Antibody Fv variants against a bacterial DUF6697 domain-containing protein

The target is a bacterial DUF6697 domain-containing protein: MFSVGHVYTRDEIGNQVGGSKQTYLPTCGGMVVAACLTKDLNPLAPRVILCGTPPMVARAGDILARQTEAIPVFVKLDVNRWEYHGHFRPKASYTSGLEFERLVDGSGRARSDVTRAVVLEPITAA

The starting Fv, numbered sequentially along each chain, is the first template: VH: QVQLVQSGAEVKKPGASVKVSCKASGYTFTDYYMHWVRQAPGQGLEWMGYIRIKSGSTKYNEKFKGKATMTSDTSASTAYMELSSLRSDDTAVYYCARGPNSFGYYFAYWGQGTTVTVSS VL: DIVMTQSPSTLSASVGDRVTITCKASQSVLGVYAWYQQKPGKAPKLLISDETGLASGVPSRFSGSGSGTEFTLTISSLQPDDFATYFCQQALFYPTTFGQGTKLEIK

In silico complex, binder last:
Amino acid sequence: MFSVGHVYTRDEIGNQVGGSKQTYLPTCGGMVVAACLTKDLNPLAPRVILCGTPPMVARAGDILARQTEAIPVFVKLDVNRWEYHGHFRPKASYTSGLEFERLVDGSGRARSDVTRAVVLEPITAA
Amino acid sequence: QVQLVQSGAEVKKPGASVKVSCKASGYTFTDYYMHWVRQAPGQGLEWMGYIRIKSGSTKYNEKFKGKATMTSDTSASTAYMELSSLRSDDTAVYYCARGPNSFGYYFAYWGQGTTVTVSS
Amino acid sequence: DIVMTQSPSTLSASVGDRVTITCKASQSVLGVYAWYQQKPGKAPKLLISDETGLASGVPSRFSGSGSGTEFTLTISSLQPDDFATYFCQQALFYPTTFGQGTKLEIK
């Protein structure tokens, strides 16, 4: 139960959705249950998620790319202050090619630090 | 209330440089990126790049790499864009712009624009 | 770079008319777009984005639609305040790019 534009702690998020309270793509029951994004790593949040290289991080990105379930997306304002931007579902995913290059270049992250770009689309909640 | 107030018009000769300022108020300056957009006379809009205020990191449109340098002074809540080696085709209005509360290339807030004229 | 092509370049219309401006992207931008209004001597004003719909304070006579490569801006009943230049933007891919503009003139 999150309200758009309201600010939450990681504990509040994790208590509601499950999964790790420390990773950017917590998983529970074999799927990604939220995105908790910083603008340092994801300047195009909430619309684009850039997935890092560590194996467990890359795996969470792969799970997100394949799932149809929408997730709540939060963007960090400051230490332990996470703004809710609504629910989003995966729309497209890139691991190579021109679209991938343009999304990574726009972020300012090194190409070698990113395994996947996931483009999300907002869903209208009733 | 979010406001972006830019420095005044500049007239420069070819080869000179210019530094345009954009003073922000009404929000936490370090929480946002600042974008710069130019508009040549009678023309459309071109995105030039951004600066992340919190870190000072920048991303330039390739067209303006080496031409534009974006900086900020967080204690003054002011972003800057310097244009070097000015040519007559650098004559344009230059805007600073900020997105809404979500992050992307949407420009909800604009400075009033700074006209830079390069003439011999 | 993704080229955004607007049509028409100039549109003459009367108060009360329904007008439509079209923007085509050179490749799909996944429905990630915005529309801006600009009056002479003024900064552009955000009218519509796919993220928020109508921007704060924008009259409901403005609407946007589209997906993939084609986007439209519609003004359902043109008012005197609406005579301006309109720009579309793809807001997803680096570098973000704008259409060349459509000047809406009084007939």

Nothing here has been assayed, and all structures and effects on binding are model predictions.

The first variant substitutes S to K at position 102 of VH, in CDR-H3, where the serine has no consistent contact with the target. Introduced into the binder, the lysine gives a predicted affinity that is severely compromised. The variant cannot be placed reliably on the target. A long, positive side chain may be unwelcome near target K39.

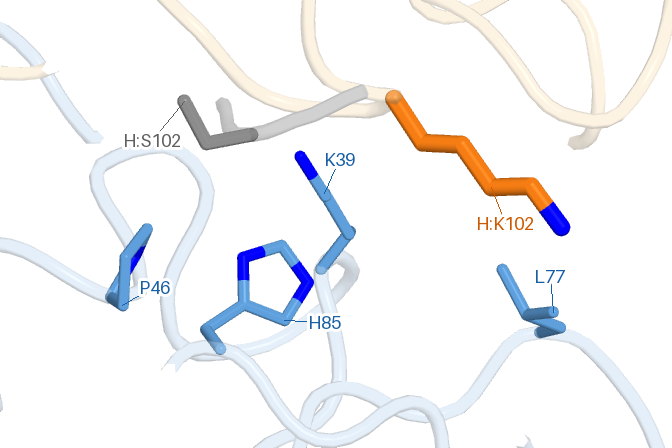
VH S to K at position 102 is overlaid on the template's pose, with the old side chain gray, the new one orange and target K39, P46, L77 and H85 blue. In every panel, a dashed line is a polar contact in that particular model; the discussion ignores those that don't recur across predictions.

In VL CDR-L3, F to L at position 93 is paired with Y to N at position 94. The phenylalanine rests on target R102 and L103, and the tyrosine grazes target G106. This variant is predicted to lose much of its affinity. No dependable binding mode emerges. Removing adjacent rings may leave the loop poorly supported, but neither substitution can be blamed alone.

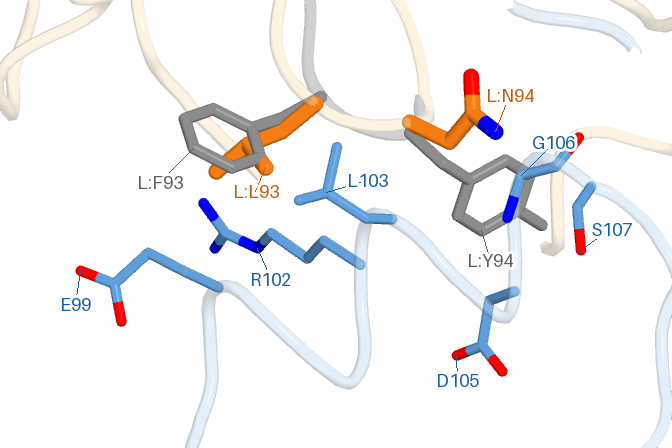
VL F to L at position 93 and Y to N at position 94 are overlaid on the template's pose near target R102, L103 and G106.

Y to F at position 94 of VL removes only the hydroxyl from the tyrosine beside target G106. The substitution is flagged for a predicted affinity loss. The pose is uncertain, and the tyrosine's faint contact does not explain why its hydroxyl should matter.

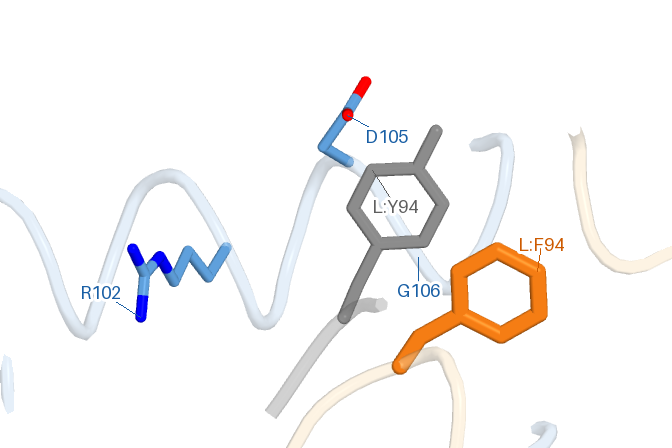
VL Y to F at position 94 is shown with target R102, D105 and G106.

L to Q at position 30 of VL replaces a CDR-L1 leucine lying against target V119. With glutamine here, predicted affinity is compromised. The model finds no convincing placement, plausibly because a polar amide is a poor partner for the valine on this target strand.

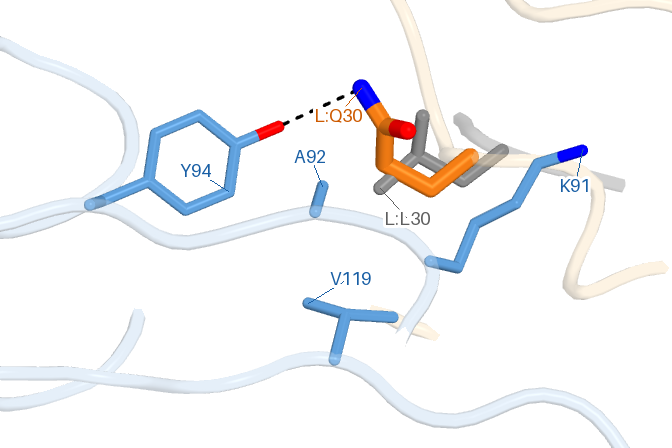
VL L to Q at position 30 is shown with target K91, A92, Y94 and V119.

L to F at position 92 of VL enlarges a residue in light contact with target L44, V48 and L103. The variant loses affinity heavily in the prediction, so the starting design remains the template. Its contacts cannot be assigned with confidence. The neighborhood is hydrophobic but may lack room for a rigid ring.

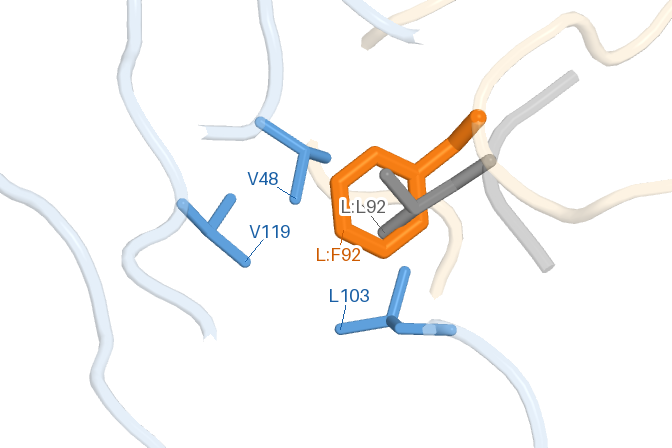
VL L to F at position 92 is shown with target V48, L103 and V119.

N to L at position 101 of VH changes a CDR-H3 asparagine that only brushes target E83 and H85. The flag here is a large predicted affinity gain, and the variant becomes the template. The leucine packs against both residues and the pose shifts, bringing VH S102 onto target L77 and giving the VL S28 backbone a hydrogen bond to target R102. Leucine probably covers the histidine ring and the glutamate's methylene groups better than a small amide does.

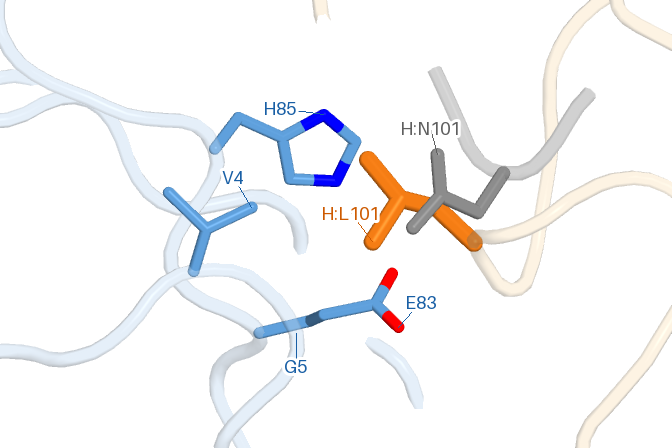
VH N to L at position 101 is shown with target V4, G5, E83 and H85.

F to Y at position 103 of VH comes with V to I at position 32 of VL. The phenylalanine lies on target K39 and the valine on target R47. Introduced together, they compromise predicted affinity and are not kept. VH Y103 spreads over target K39, P43, L44 and A45 and hydrogen-bonds to the P43 backbone, while VL I32 stays on R47. The pose shifts, however. VL Q27 gains packing on target R102, but VH S102 leaves target L77, and VL S28 and L30 lose backbone hydrogen bonds to target R102 and R47. These losses may outweigh the gains.

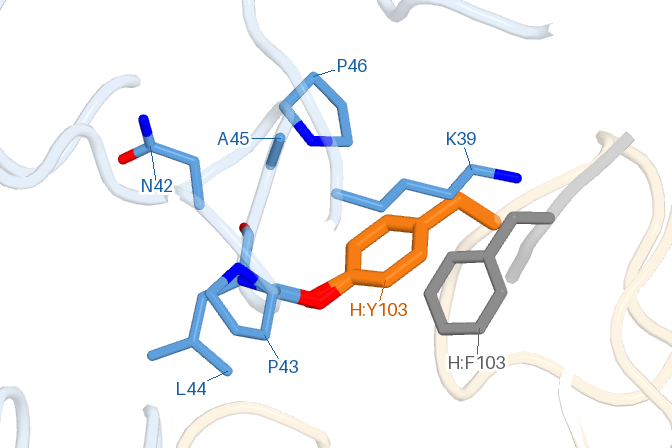
VH F to Y at position 103 is shown with target K39, P43, L44 and A45.

E to D at position 51 of VL shortens a CDR-L2 residue that skims target P46 and H85. The aspartate variant suffers a large predicted loss of affinity. It makes only glancing contact with target F88 and P122, and the same contacts from VH S102, VL S28 and VL L30 disappear. Since charge is unchanged, reach or loop geometry is the likelier cause.

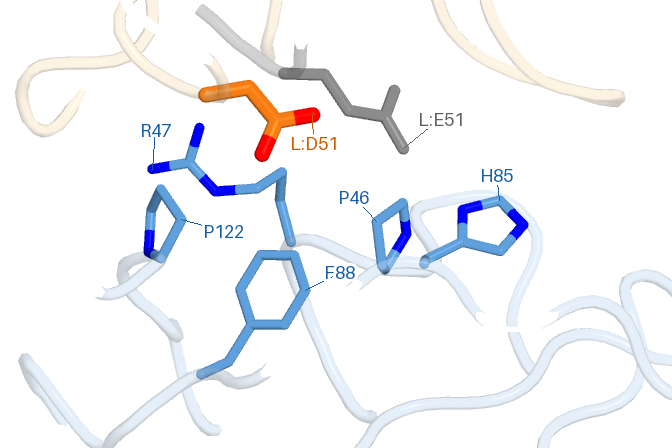
VL E to D at position 51 is shown with target P46, R47, H85, F88 and P122.

R to Y at position 52 of VH replaces a CDR-H2 arginine that forms a salt bridge with target D40 in the starting design but merely grazes target L77 in the template. The prediction flags an affinity gain, making this variant the template. The tyrosine hydrogen-bonds to the L77 backbone, and VL Q27 settles against target R102, although VH S102 no longer packs against L77. Removing an underused positive charge near target K39 may also help.

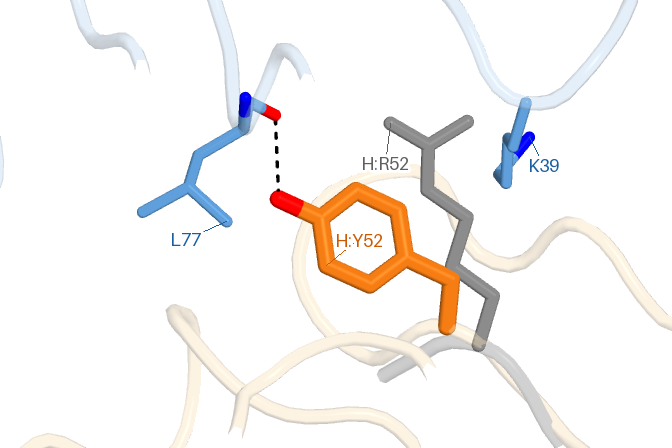
VH R to Y at position 52 is shown with target K39 and L77.

L to Y at position 101 of VH exchanges the leucine covering target E83 and H85. In the binder, tyrosine gives a lower predicted affinity, so leucine stays. The ring lies on target V4 and G5 instead. VH Y52 loses its bond to target L77, and packing is lost between VH K54 and target D78 and between VL Q27 and target R102. The ring seems too large for the leucine's place.

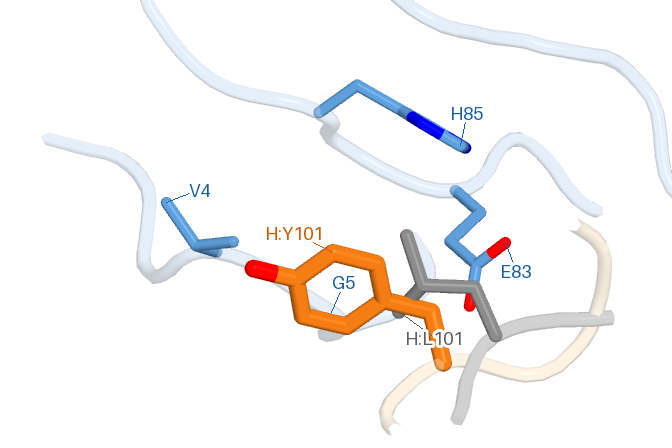
VH L to Y at position 101 is shown with target V4, G5, E83 and H85.

Within VH, F to I at position 103 is combined with Y to R at position 105. The phenylalanine contacts target K39 and P43, while the tyrosine has no lasting target partner. This variant gains predicted affinity and becomes the template. VH I103 packs against target K39, P43, A45 and V75, and VH R105 lies along target L44 and hydrogen-bonds to its backbone. VH D31 picks up target K39 and L77, VH Y52 trades its L77 bond for packing on K39, and VH K54 stops packing against target D78. Isoleucine may fit this largely nonpolar patch better, though the pair does not separate the two effects.

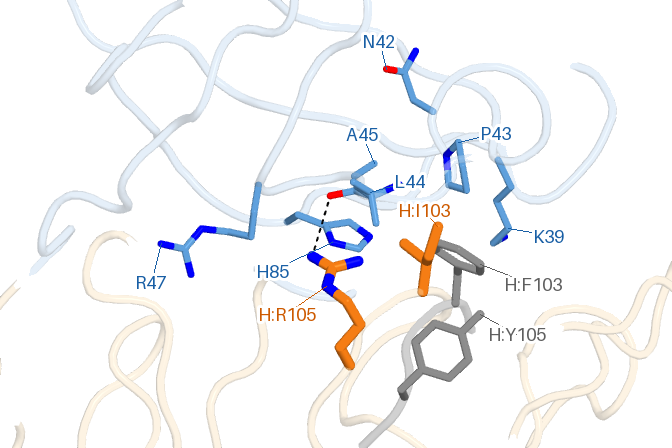
VH F to I at position 103 and Y to R at position 105 are shown with target K39, P43, L44 and A45.

R to G at position 105 of VH removes the side chain that engages target L44. This is flagged as making little difference to predicted affinity, and the template keeps arginine. Glycine makes no stable contact, and polar links from VH K59, VL L30 and VL E51 to target G106, K91 and R47, respectively, are lost. The arginine thus looks dispensable, suggesting that the preceding gain comes from VH I103, from removing VH Y105, or from both.

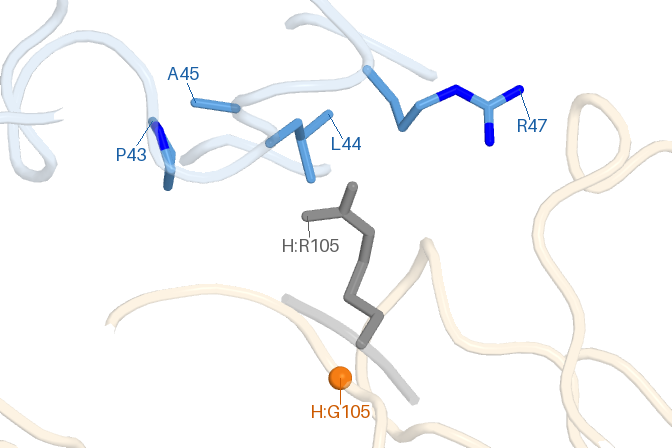
VH R to G at position 105 is shown with target P43, L44, A45 and R47.

L to I at position 101 of VH swaps the leucine, now against target V4, E83 and H85, for its isomer. Introduced into the template, isoleucine sharply compromises predicted affinity. Of those partners it keeps only H85. New contacts form elsewhere, including VH I103 on H85, but VH D31 and S102 lose hydrogen bonds to target K39, as does VH K59 to target G106. Branching next to the backbone probably gives the wrong shape for this site.

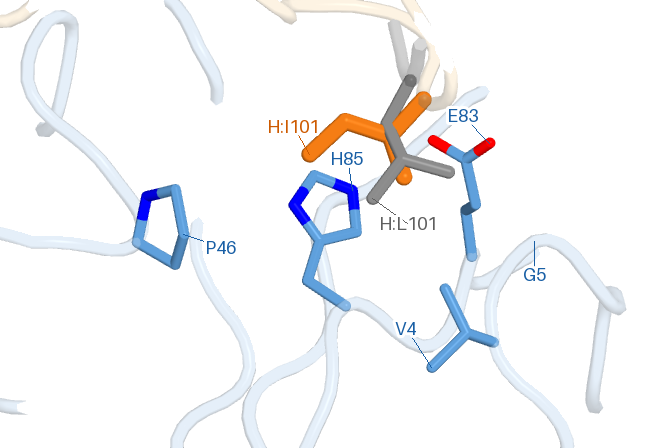
VH L to I at position 101 is shown with target V4, E83 and H85.

Y to D at position 33 of VH replaces a CDR-H1 ring resting on target K39. The variant roughly keeps its predicted affinity, and the template is unchanged. The aspartate forms a salt bridge with K39, but VH D31 and S102 lose their hydrogen bonds to that lysine, and D31 comes close to the like-charged target D78. Benefits and costs appear to cancel.

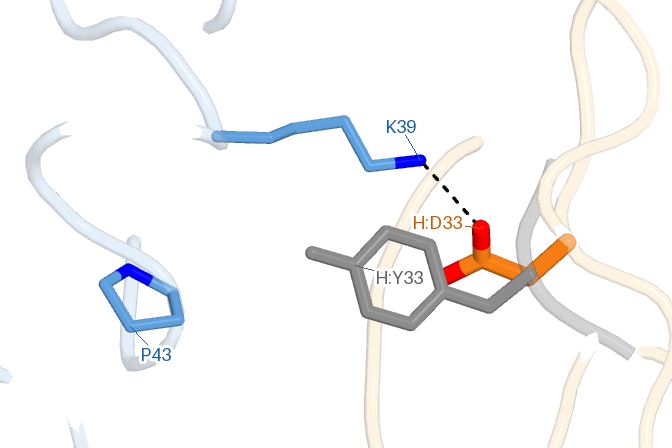
VH Y to D at position 33 is shown with target K39 and P43.

Y to F at position 52 of VH is combined with two VL substitutions, L to F at position 30 and F to L at position 93. In the template, VH Y52 lies on target K39, VL L30 touches target V119 and bonds through its backbone to target K91, and VL F93 covers target R102 and L103. The set is flagged for a predicted affinity gain and is carried forward. VH F52 stays on K39, VL F30 spans target Y94 and V119, and VL L93 sits against target L44 and L103. VH R105 adds a bond to the target A45 backbone, while VH D31 and K59 lose theirs to target K39 and G106. Better hydrophobic packing is a plausible cause, though no single substitution can be credited. The tolerance of VL L93 here hints that VL N94 was the liability in the earlier pair, albeit in a different template.

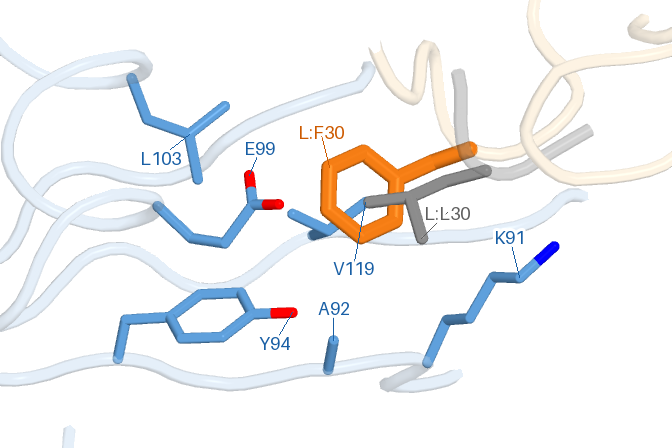
VL L to F at position 30 is shown with target K91, Y94, L103 and V119.

This variant is the best overall, with predicted binding far better than that of the starting design: VH: QVQLVQSGAEVKKPGASVKVSCKASGYTFTDYYMHWVRQAPGQGLEWMGYIFIKSGSTKYNEKFKGKATMTSDTSASTAYMELSSLRSDDTAVYYCARGPLSIGRYFAYWGQGTTVTVSS VL: DIVMTQSPSTLSASVGDRVTITCKASQSVFGVYAWYQQKPGKAPKLLISDETGLASGVPSRFSGSGSGTEFTLTISSLQPDDFATYFCQQALLYPTTFGQGTKLEIK

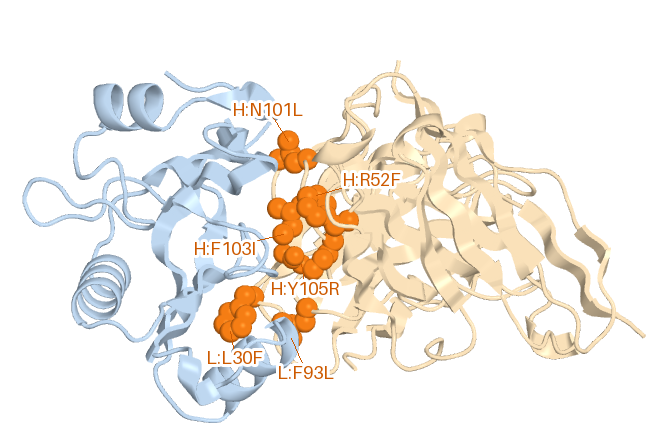
The whole complex is shown with the target pale blue, the binder pale orange and the side chains that differ from the start as orange spheres.

Against this target, the predictions favor closely fitted hydrophobic side chains. The clearest case is leucine at VH 101, against target V4, E83 and H85, where asparagine, tyrosine and isoleucine all fare worse. An uncharged aromatic suits VH 52, beside target K39. With support only from combined substitutions, the predictions also favor isoleucine at VH 103 against target K39, P43, A45 and V75, phenylalanine at VL 30 over target Y94 and V119, and leucine at VL 93 against target L44 and L103.

Around this packing, the modelled interface has salt bridges from VL D50 to target R47, VH D31 to target R81 and VH K54 to target D78, plus hydrogen bonds from VL Q27 and S28 to target R102, although no variant tests these positions. VH 33 accepts tyrosine or aspartate, and VH 105 arginine or glycine. The predictions argue against lysine at VH 102, a polar amide at VL 30, a bulky ring at VL 92, a shorter acid at VL 51 and replacing the tyrosine at VL 94.